# Nanobody mutations against a Poribacteria HNH nuclease domain-containing protein

The target was an HNH nuclease domain-containing protein from Poribacteria bacterium: MSSSYISPVTRQLVAERAKRRCEYCQTQELMLGMPLEIEHIDPEVAGGSSDEFNLCLACPSCNRYKGIRTNGVDEETDDTASLFHPRQQEWQAHFSWRQNGLYLVGLTPSGRATIVTLQMNNSFVVRSRRAWAAAGWHPPQD

The starting nanobody, numbered sequentially like the target: QVQLVETGGGLVQPGGSLRLSCTASGFTVESSLMTWYRQAPGKQRELVAVIIPIGGGTNYTDSVRGRFTISRDNTKNMVYLQMNSLKPEDTAVYYCNVVLYRSWGQGTQVTVSS

Co-folded model of the target and the binder:
């Protein structure tokens, strides 16, 4: 079944507005060595559109772990929370960096649920962040 | 306050040309990701062209590639859409926008009559 077509111009718009970073974990495309992916924030199977306001740029890891989910569990409160929404929420309100960019810290129920659900502090990615930070390339300075 | 005002639309014969203008205020077009969209009657709004701030690179939807050119004039804080070789299917209201701004201006009507 055809997923909705996303034109090259729309793909470029989404990538450039994201500054070619994963809009969940801020992993930079250049450092990853492979393209970031266009992701439907509200999944197509739940009626999510391919309008650019429902699209974000995500690294393969965040995209795979998110899957079709829009909610997760906040392990601090044990409540269900909506995952961070890149088009409707400000990243800095929900996440911060600890230990010079090695670990993401959730500042809200959504931030914490997103980190756990998308496994944004898994050991492989933390190891990569350590190398990037040592080179002075991470975290992004916006 | 962000404002975007589109002008330059009109009635043109197939094969003709028009240049649309977008006057921007409340932000600087030079540092912004600027877009043109269009909406034909009964259709969803579609992205037509984008111009990128760093390097000024451009991209277009397939149906207009090679015929339309997006550009900007940073001194006038304006964005343009040069439309050549116009076809009846280009008939639409055209809107400029800055990425993620959810308010649309009035747009400018382009009509290509066969």
């Amino acid at each position: 079944m055809s997923s909705s077509y996303i034109s090259p111009v729309t793909r470029q718009l989404v990538a450039e507005r994201a500054k070619r970073r994963c809009e969940y974990c801020q992993t930079q495309e250049l450092m990853l060595g492979m393209p970031l992916e266009i992701e439907h924030i509200d999944p197509e199977v739940a009626g999510g559109s391919s309008d650019e306001f429902n699209l974000c740029l995500a690294c393969p890891s965040c995209n795979r772990y998110k899957g079709i989910r829009t909610n997760g569990v906040d392990e601090e409160t044990d409540d269900t929370a909506s995952l961070f929404h890149p088009r409707q929420q400000e990243w800095q309100a929900h996440f911060s960096w600890r230990q010079n960019g090695l670990y993401l810290v959730g500042l809200t129920p959504s931030g914490r649920a997103t980190i756990v659900t998308l496994q944004m502090n898994n050991s492989f990615v933390v190891r990569s962040r350590r190398a990037w930070a040592a080179a002075g390339w991470h975290p992004p300075q916006d | 306050q962000v404002q975007l005002v589109e002008t330059g639309g009109g009635l043109v014969q197939p094969g003709g040309s028009l240049r649309l203008s977008c006057t921007a205020s409340g932000f600087t077009v030079e540092s912004s990701l600027m877009t043109w969209y269009r909406q034909a009657p009964g259709k969803q709004r579609e992205l037509v062209a984008v111009i990128i701030p760093i390097g000024g690179g451009t991209n277009y939807t397939d149906s207009v590639r090679g015929r339309f050119t997006i550009s900007r004039d940073n001194t006038k804080n304006m964005v343009y859409l040069q439309m050549n070789s116009l076809k009846p299917e280009d008939t639409a209201v055209y809107y400029c926008n800055v990425v993620l701004y959810r308010s649309w201006g009035q747009g400018t009507q382009v009509t290509v009559s066969s």

All structures and binding effects here were inferred by computation, not observed experimentally.

## CDR1, CDR2 and CDR3 at the target helix

Step 1 paired the nanobody mutations L33P and L100R. L33, in CDR1, lay against the target's helical L13, E16 and R17, while L100, in CDR3, touched its R17 and F53. Under this variant, the predicted interaction was strongly disfavoured. No reliable binding mode emerged, and with two leucines replaced together, neither mutation could be singled out.

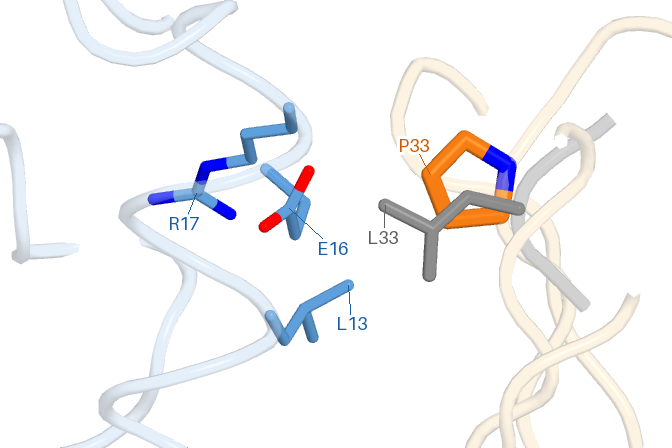
L33P beside target L13, E16 and R17, with the old side chain gray, the new one orange and target residues blue. Dashes in these pictures mark polar contacts in a single prediction; the discussion ignores those that don't recur across predictions.

Step 2 tried N59M with L100E. N59, in CDR2, touched target V9 and Q12 and hydrogen-bonded to Q12, and L100 rested on target R17 and F53. Predicted affinity was badly compromised, and the nanobody's placement was uncertain. Methionine lacks asparagine's hydrogen-bonding amide, which may have mattered, though the glutamate could also have contributed.

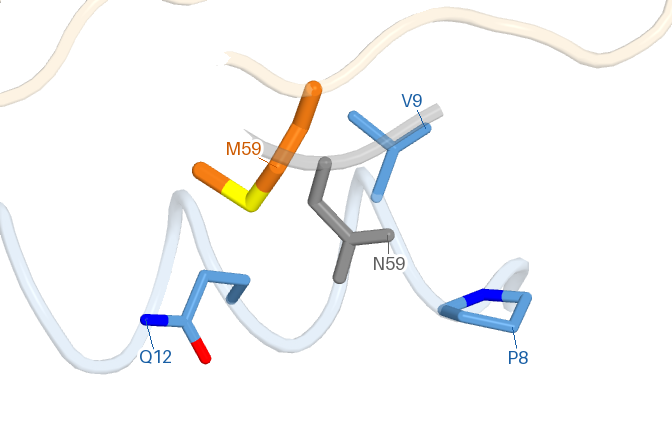
N59M near target P8, V9 and Q12.

Step 3 combined V50I with L100R. V50, in CDR2, touched only target V9, while L100 met target R17 and F53. The substitutions enhanced predicted affinity, and this variant became the parent sequence. I50 reached target V9, Q12 and L13, whereas R100 had no consistent partner. The extra carbon probably filled space against the helix, although V50I was never tested alone.

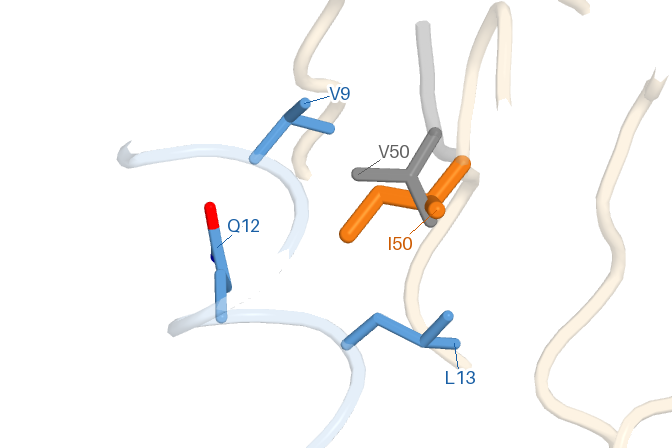
V50I with target V9, Q12 and L13.

Step 4 made L33Y alone, replacing the leucine that covered target L13, E16 and R17. With tyrosine in place, the target was predicted to be engaged far worse than by the parent sequence. The complex could not be modelled with confidence. A rigid aromatic ring was probably too bulky this close to the helix.

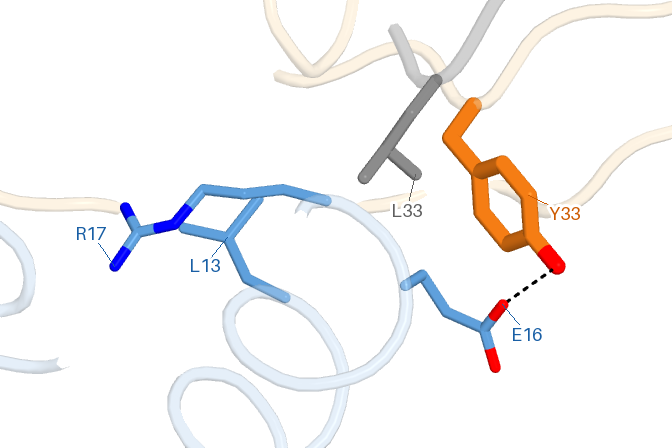
L33Y facing target L13, E16 and R17.

Step 5 introduced L33F and I50S, at the residues touching target L13, E16 and R17 and target V9, Q12 and L13, respectively. Binding was strongly disfavoured in the prediction, with no dependable orientation. The ring may have crowded the helix as tyrosine seemed to, and a small, polar serine would have covered V9 and L13 poorly.

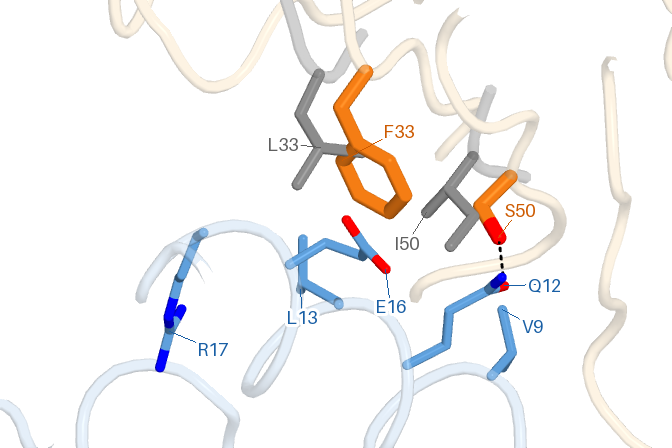
L33F and I50S around target V9, Q12, L13, E16 and R17.

## The CDR2 strands

Step 6 joined I50Y to N59S. I50 sat on target V9, Q12 and L13, and N59 touched V9 and hydrogen-bonded to Q12. Expected affinity fell sharply, and no convincing complex formed. Tyrosine may have overfilled the space that suited isoleucine, or serine may have been too short to reach Q12.

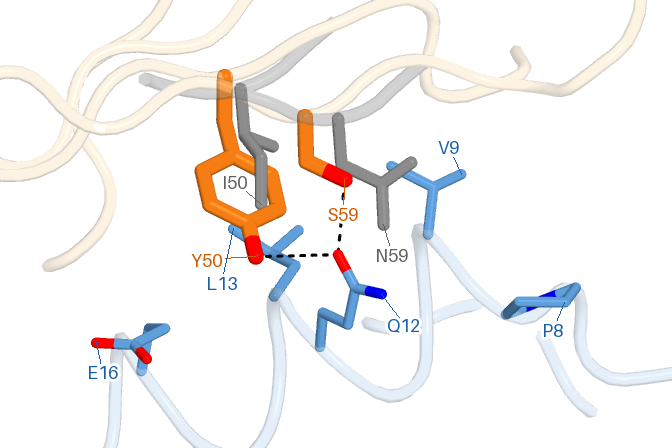
I50Y and N59S with target P8, V9, Q12, L13 and E16.

Step 7 was T58S, at a CDR2 residue with no lasting hold on the target. The substitution improved computed affinity and joined V50I and L100R in the parent sequence. S58 made no consistent target contact either, so the contacts did not explain the gain.

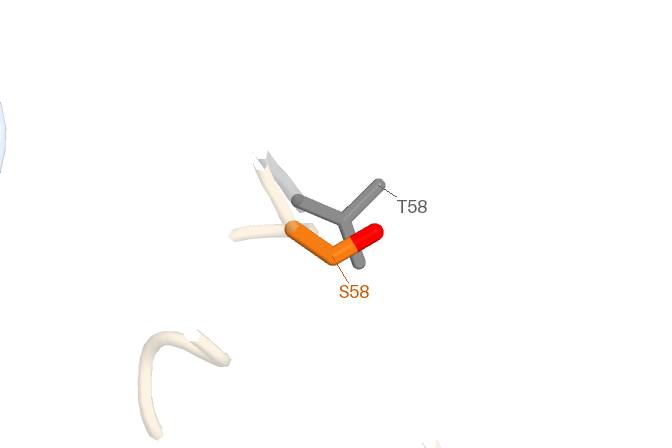
T58S, with no target residue close enough to be drawn.

## CDR3 and the CDR1 side

Step 8 changed CDR3 with V99F and R102I. V99 leaned on target R17, and in this parent sequence R102 hydrogen-bonded to the backbone of target R87. With both mutations in place, modelled engagement was much worse. F99 still touched R17 but gained no new partner, and I102 lost touch with the target. Losing the hydrogen bond was a plausible cause, as was the added bulk at 99.

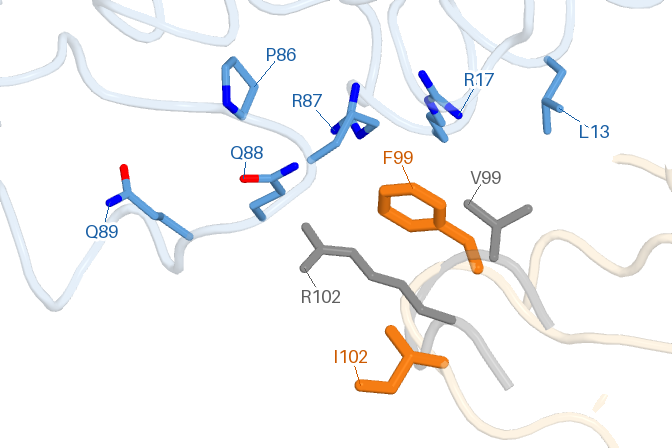
V99F and R102I with target L13, R17 and P86 to Q89.

Step 9 tested L33F with R102H, altering the leucine on target L13, E16 and R17 and the arginine that reached the target's R87 backbone. The computed interaction was heavily disfavoured, and the binding mode was unresolved. This fitted the earlier aromatic results at 33, though histidine's shorter reach may have added to the loss.

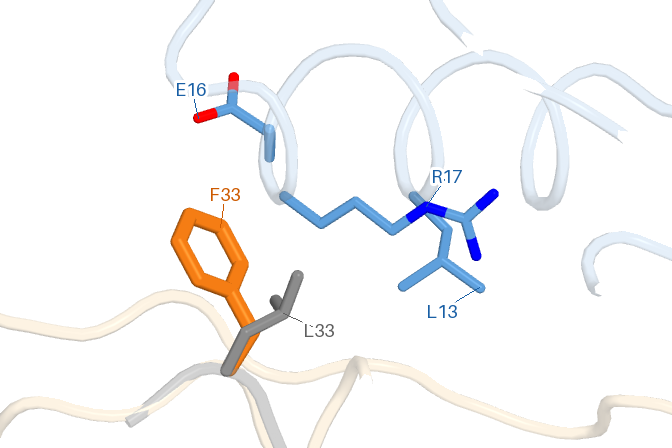
L33F near target L13, E16 and R17, with the variant laid onto the earlier design's pose.

Step 10 paired L33V with N97P. L33 spanned target L13, E16 and R17, while N97, at the base of CDR3, had no regular target contact. Predicted affinity was severely compromised. V33 touched only E16, P97 stayed out of contact, and the nanobody's I50 lost target Q12. The thinner packing may have cost something, but proline also removes a backbone NH and could have distorted the strand leading into CDR3.

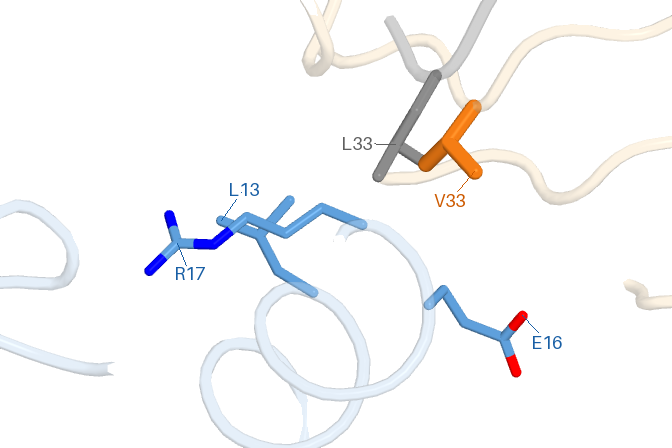
L33V beside target L13, E16 and R17.

Step 11 made T35R, at a CDR1 threonine that only grazed target L13. The substitution greatly reduced predicted affinity, even though R35 formed a salt bridge with target E52. Fitting a long, charged side chain beside the hydrophobic L13 may have cost more than the ion pair returned.

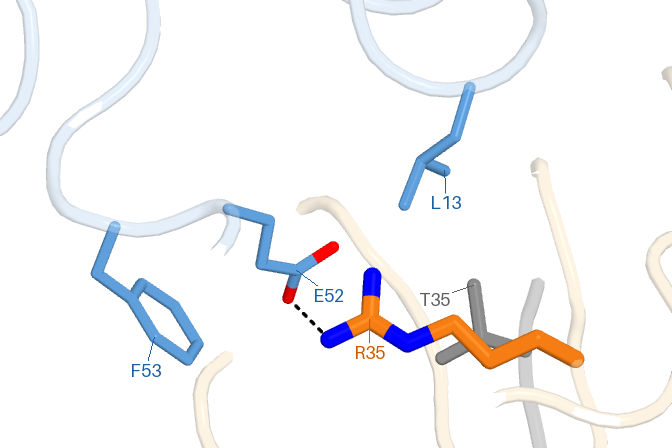
T35R with target L13, E52 and F53.

## Around target Q12 and E16

Step 12 combined N59Q and R102K. N59 touched target V9 and hydrogen-bonded to Q12, while R102 bonded to the target's R87 backbone. With these in place, the target was expected to be engaged far less well than by the parent sequence. Q59 kept V9 but lost the Q12 bond, and K102 merely brushed R87. Both mutations were chemically conservative, which suggested that side-chain length and shape mattered at one or both sites.

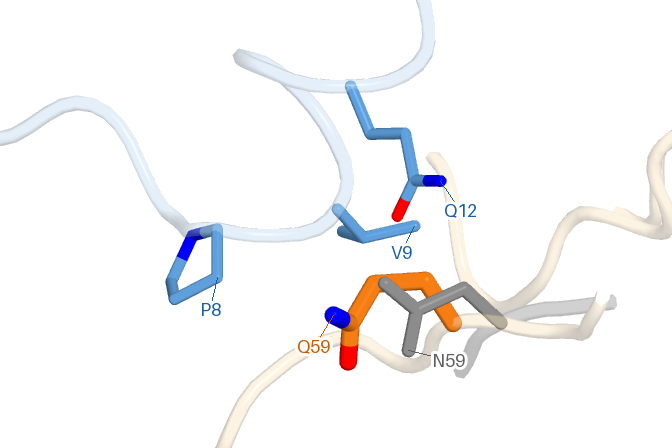
N59Q near target P8, V9 and Q12.

Step 13 made N59L alone, at the asparagine contacting target V9 and Q12. The predicted interaction was strongly disfavoured, and no trustworthy placement was found. Leucine is close to asparagine in size but its side chain cannot hydrogen-bond, so this pointed to the Q12 bond as important, consistent with the other variants at 59.

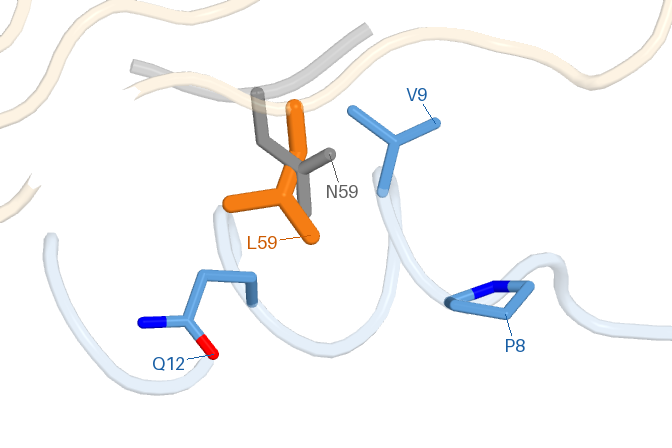
N59L near target P8, V9 and Q12.

Step 14 put L33P together with I52S. L33 covered target L13, E16 and R17, and I52, in CDR2, lay against target Q12 and E16. Predicted affinity improved, and both mutations entered the parent sequence. The nanobody shifted on the target, with P33 touching only E16 and S52 hydrogen-bonding to both Q12 and E16. The nanobody's I50 also gained target E16, its N59 gained target P8, and its G57 backbone bonded to target Q12.

A hydroxyl plausibly suited those polar target residues better than isoleucine had, and the smaller side chains may have let CDR2 settle closer. L33P had fared badly in step 1, so its effect seemed to depend on the surrounding sequence, and neither mutation earned the credit alone.

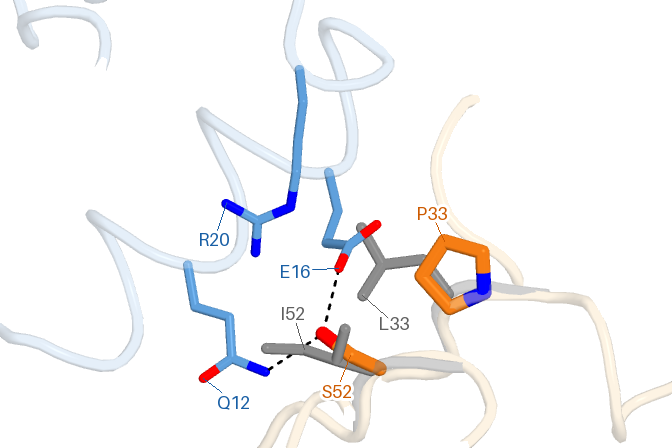
I52S and L33P with target Q12, E16 and R20, with the old binder laid onto the new pose.

Step 15 tried S52H, at the serine bonded to target Q12 and E16. The substitution reduced predicted affinity and was not kept. H52 retained both bonds and added packing against both residues, while the nanobody's N59 gained packing on target Q12 and its V99 on target E16. However, the hydrogen bonds from G57 and N59 to Q12 disappeared. The larger ring probably disturbed that network, and the extra packing did not compensate.

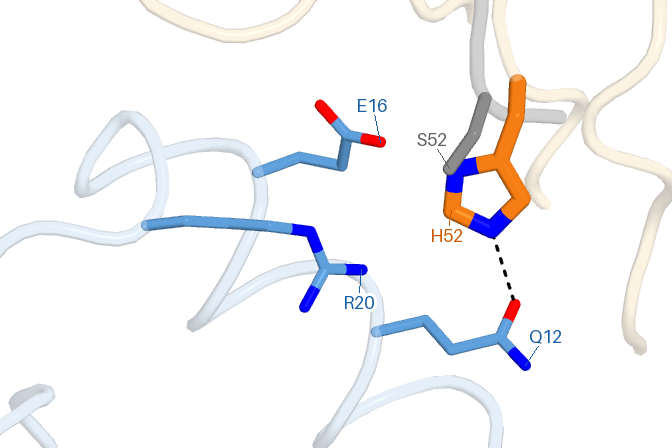
S52H with target Q12, E16 and R20.

## The whole interface

The best design came from step 14 and carried L33P, V50I, I52S, T58S and L100R: QVQLVETGGGLVQPGGSLRLSCTASGFTVESSPMTWYRQAPGKQRELVAIISPIGGGSNYTDSVRGRFTISRDNTKNMVYLQMNSLKPEDTAVYYCNVVRYRSWGQGTQVTVSS

Its interface was modelled with confidence, and its predicted binding was far better than the starting nanobody's.

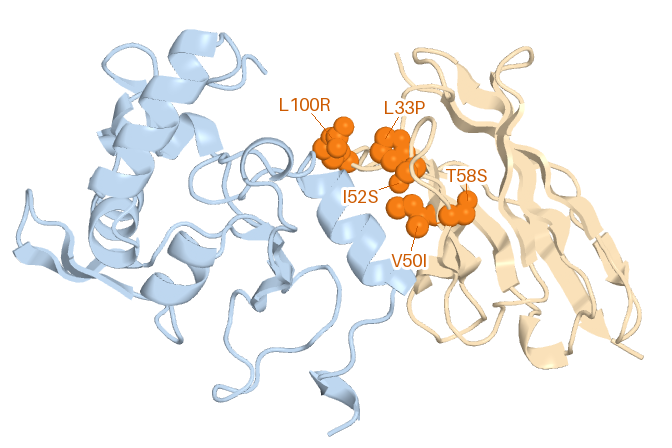
The final complex, with the target pale blue, the nanobody pale orange and side chains that differ from the start as orange spheres.

The predictions favoured a binder that covered the target helix from P8 to R17. The helix's hydrophobic V9 and L13 suited medium aliphatic side chains, with nanobody L47 and I50 on both and V99 on L13 and R17. Its polar Q12 and E16 suited compact hydrogen-bonding groups: S52 bonded to both, while N59 and the G57 backbone bonded to Q12. Proline at 33 was favoured in combination with serine at 52.

At the edges, nanobody Y37 hydrogen-bonded to target E52 and D62 to target Y5, though neither was varied. R100 ended up bonding to the backbone of target E16 and R17 and resting on R17 and K19, despite sharing K19's positive charge.

The predictions argued against aromatics at 33, arginine at 35, histidine at 52 and replacing N59. Serine or tyrosine at 50, phenylalanine at 99, proline at 97, glutamate at 100 and replacements for R102 also fared badly, but only in pairs. Overall, they favoured a close fit to the helix with the hydrogen bonds around Q12 intact.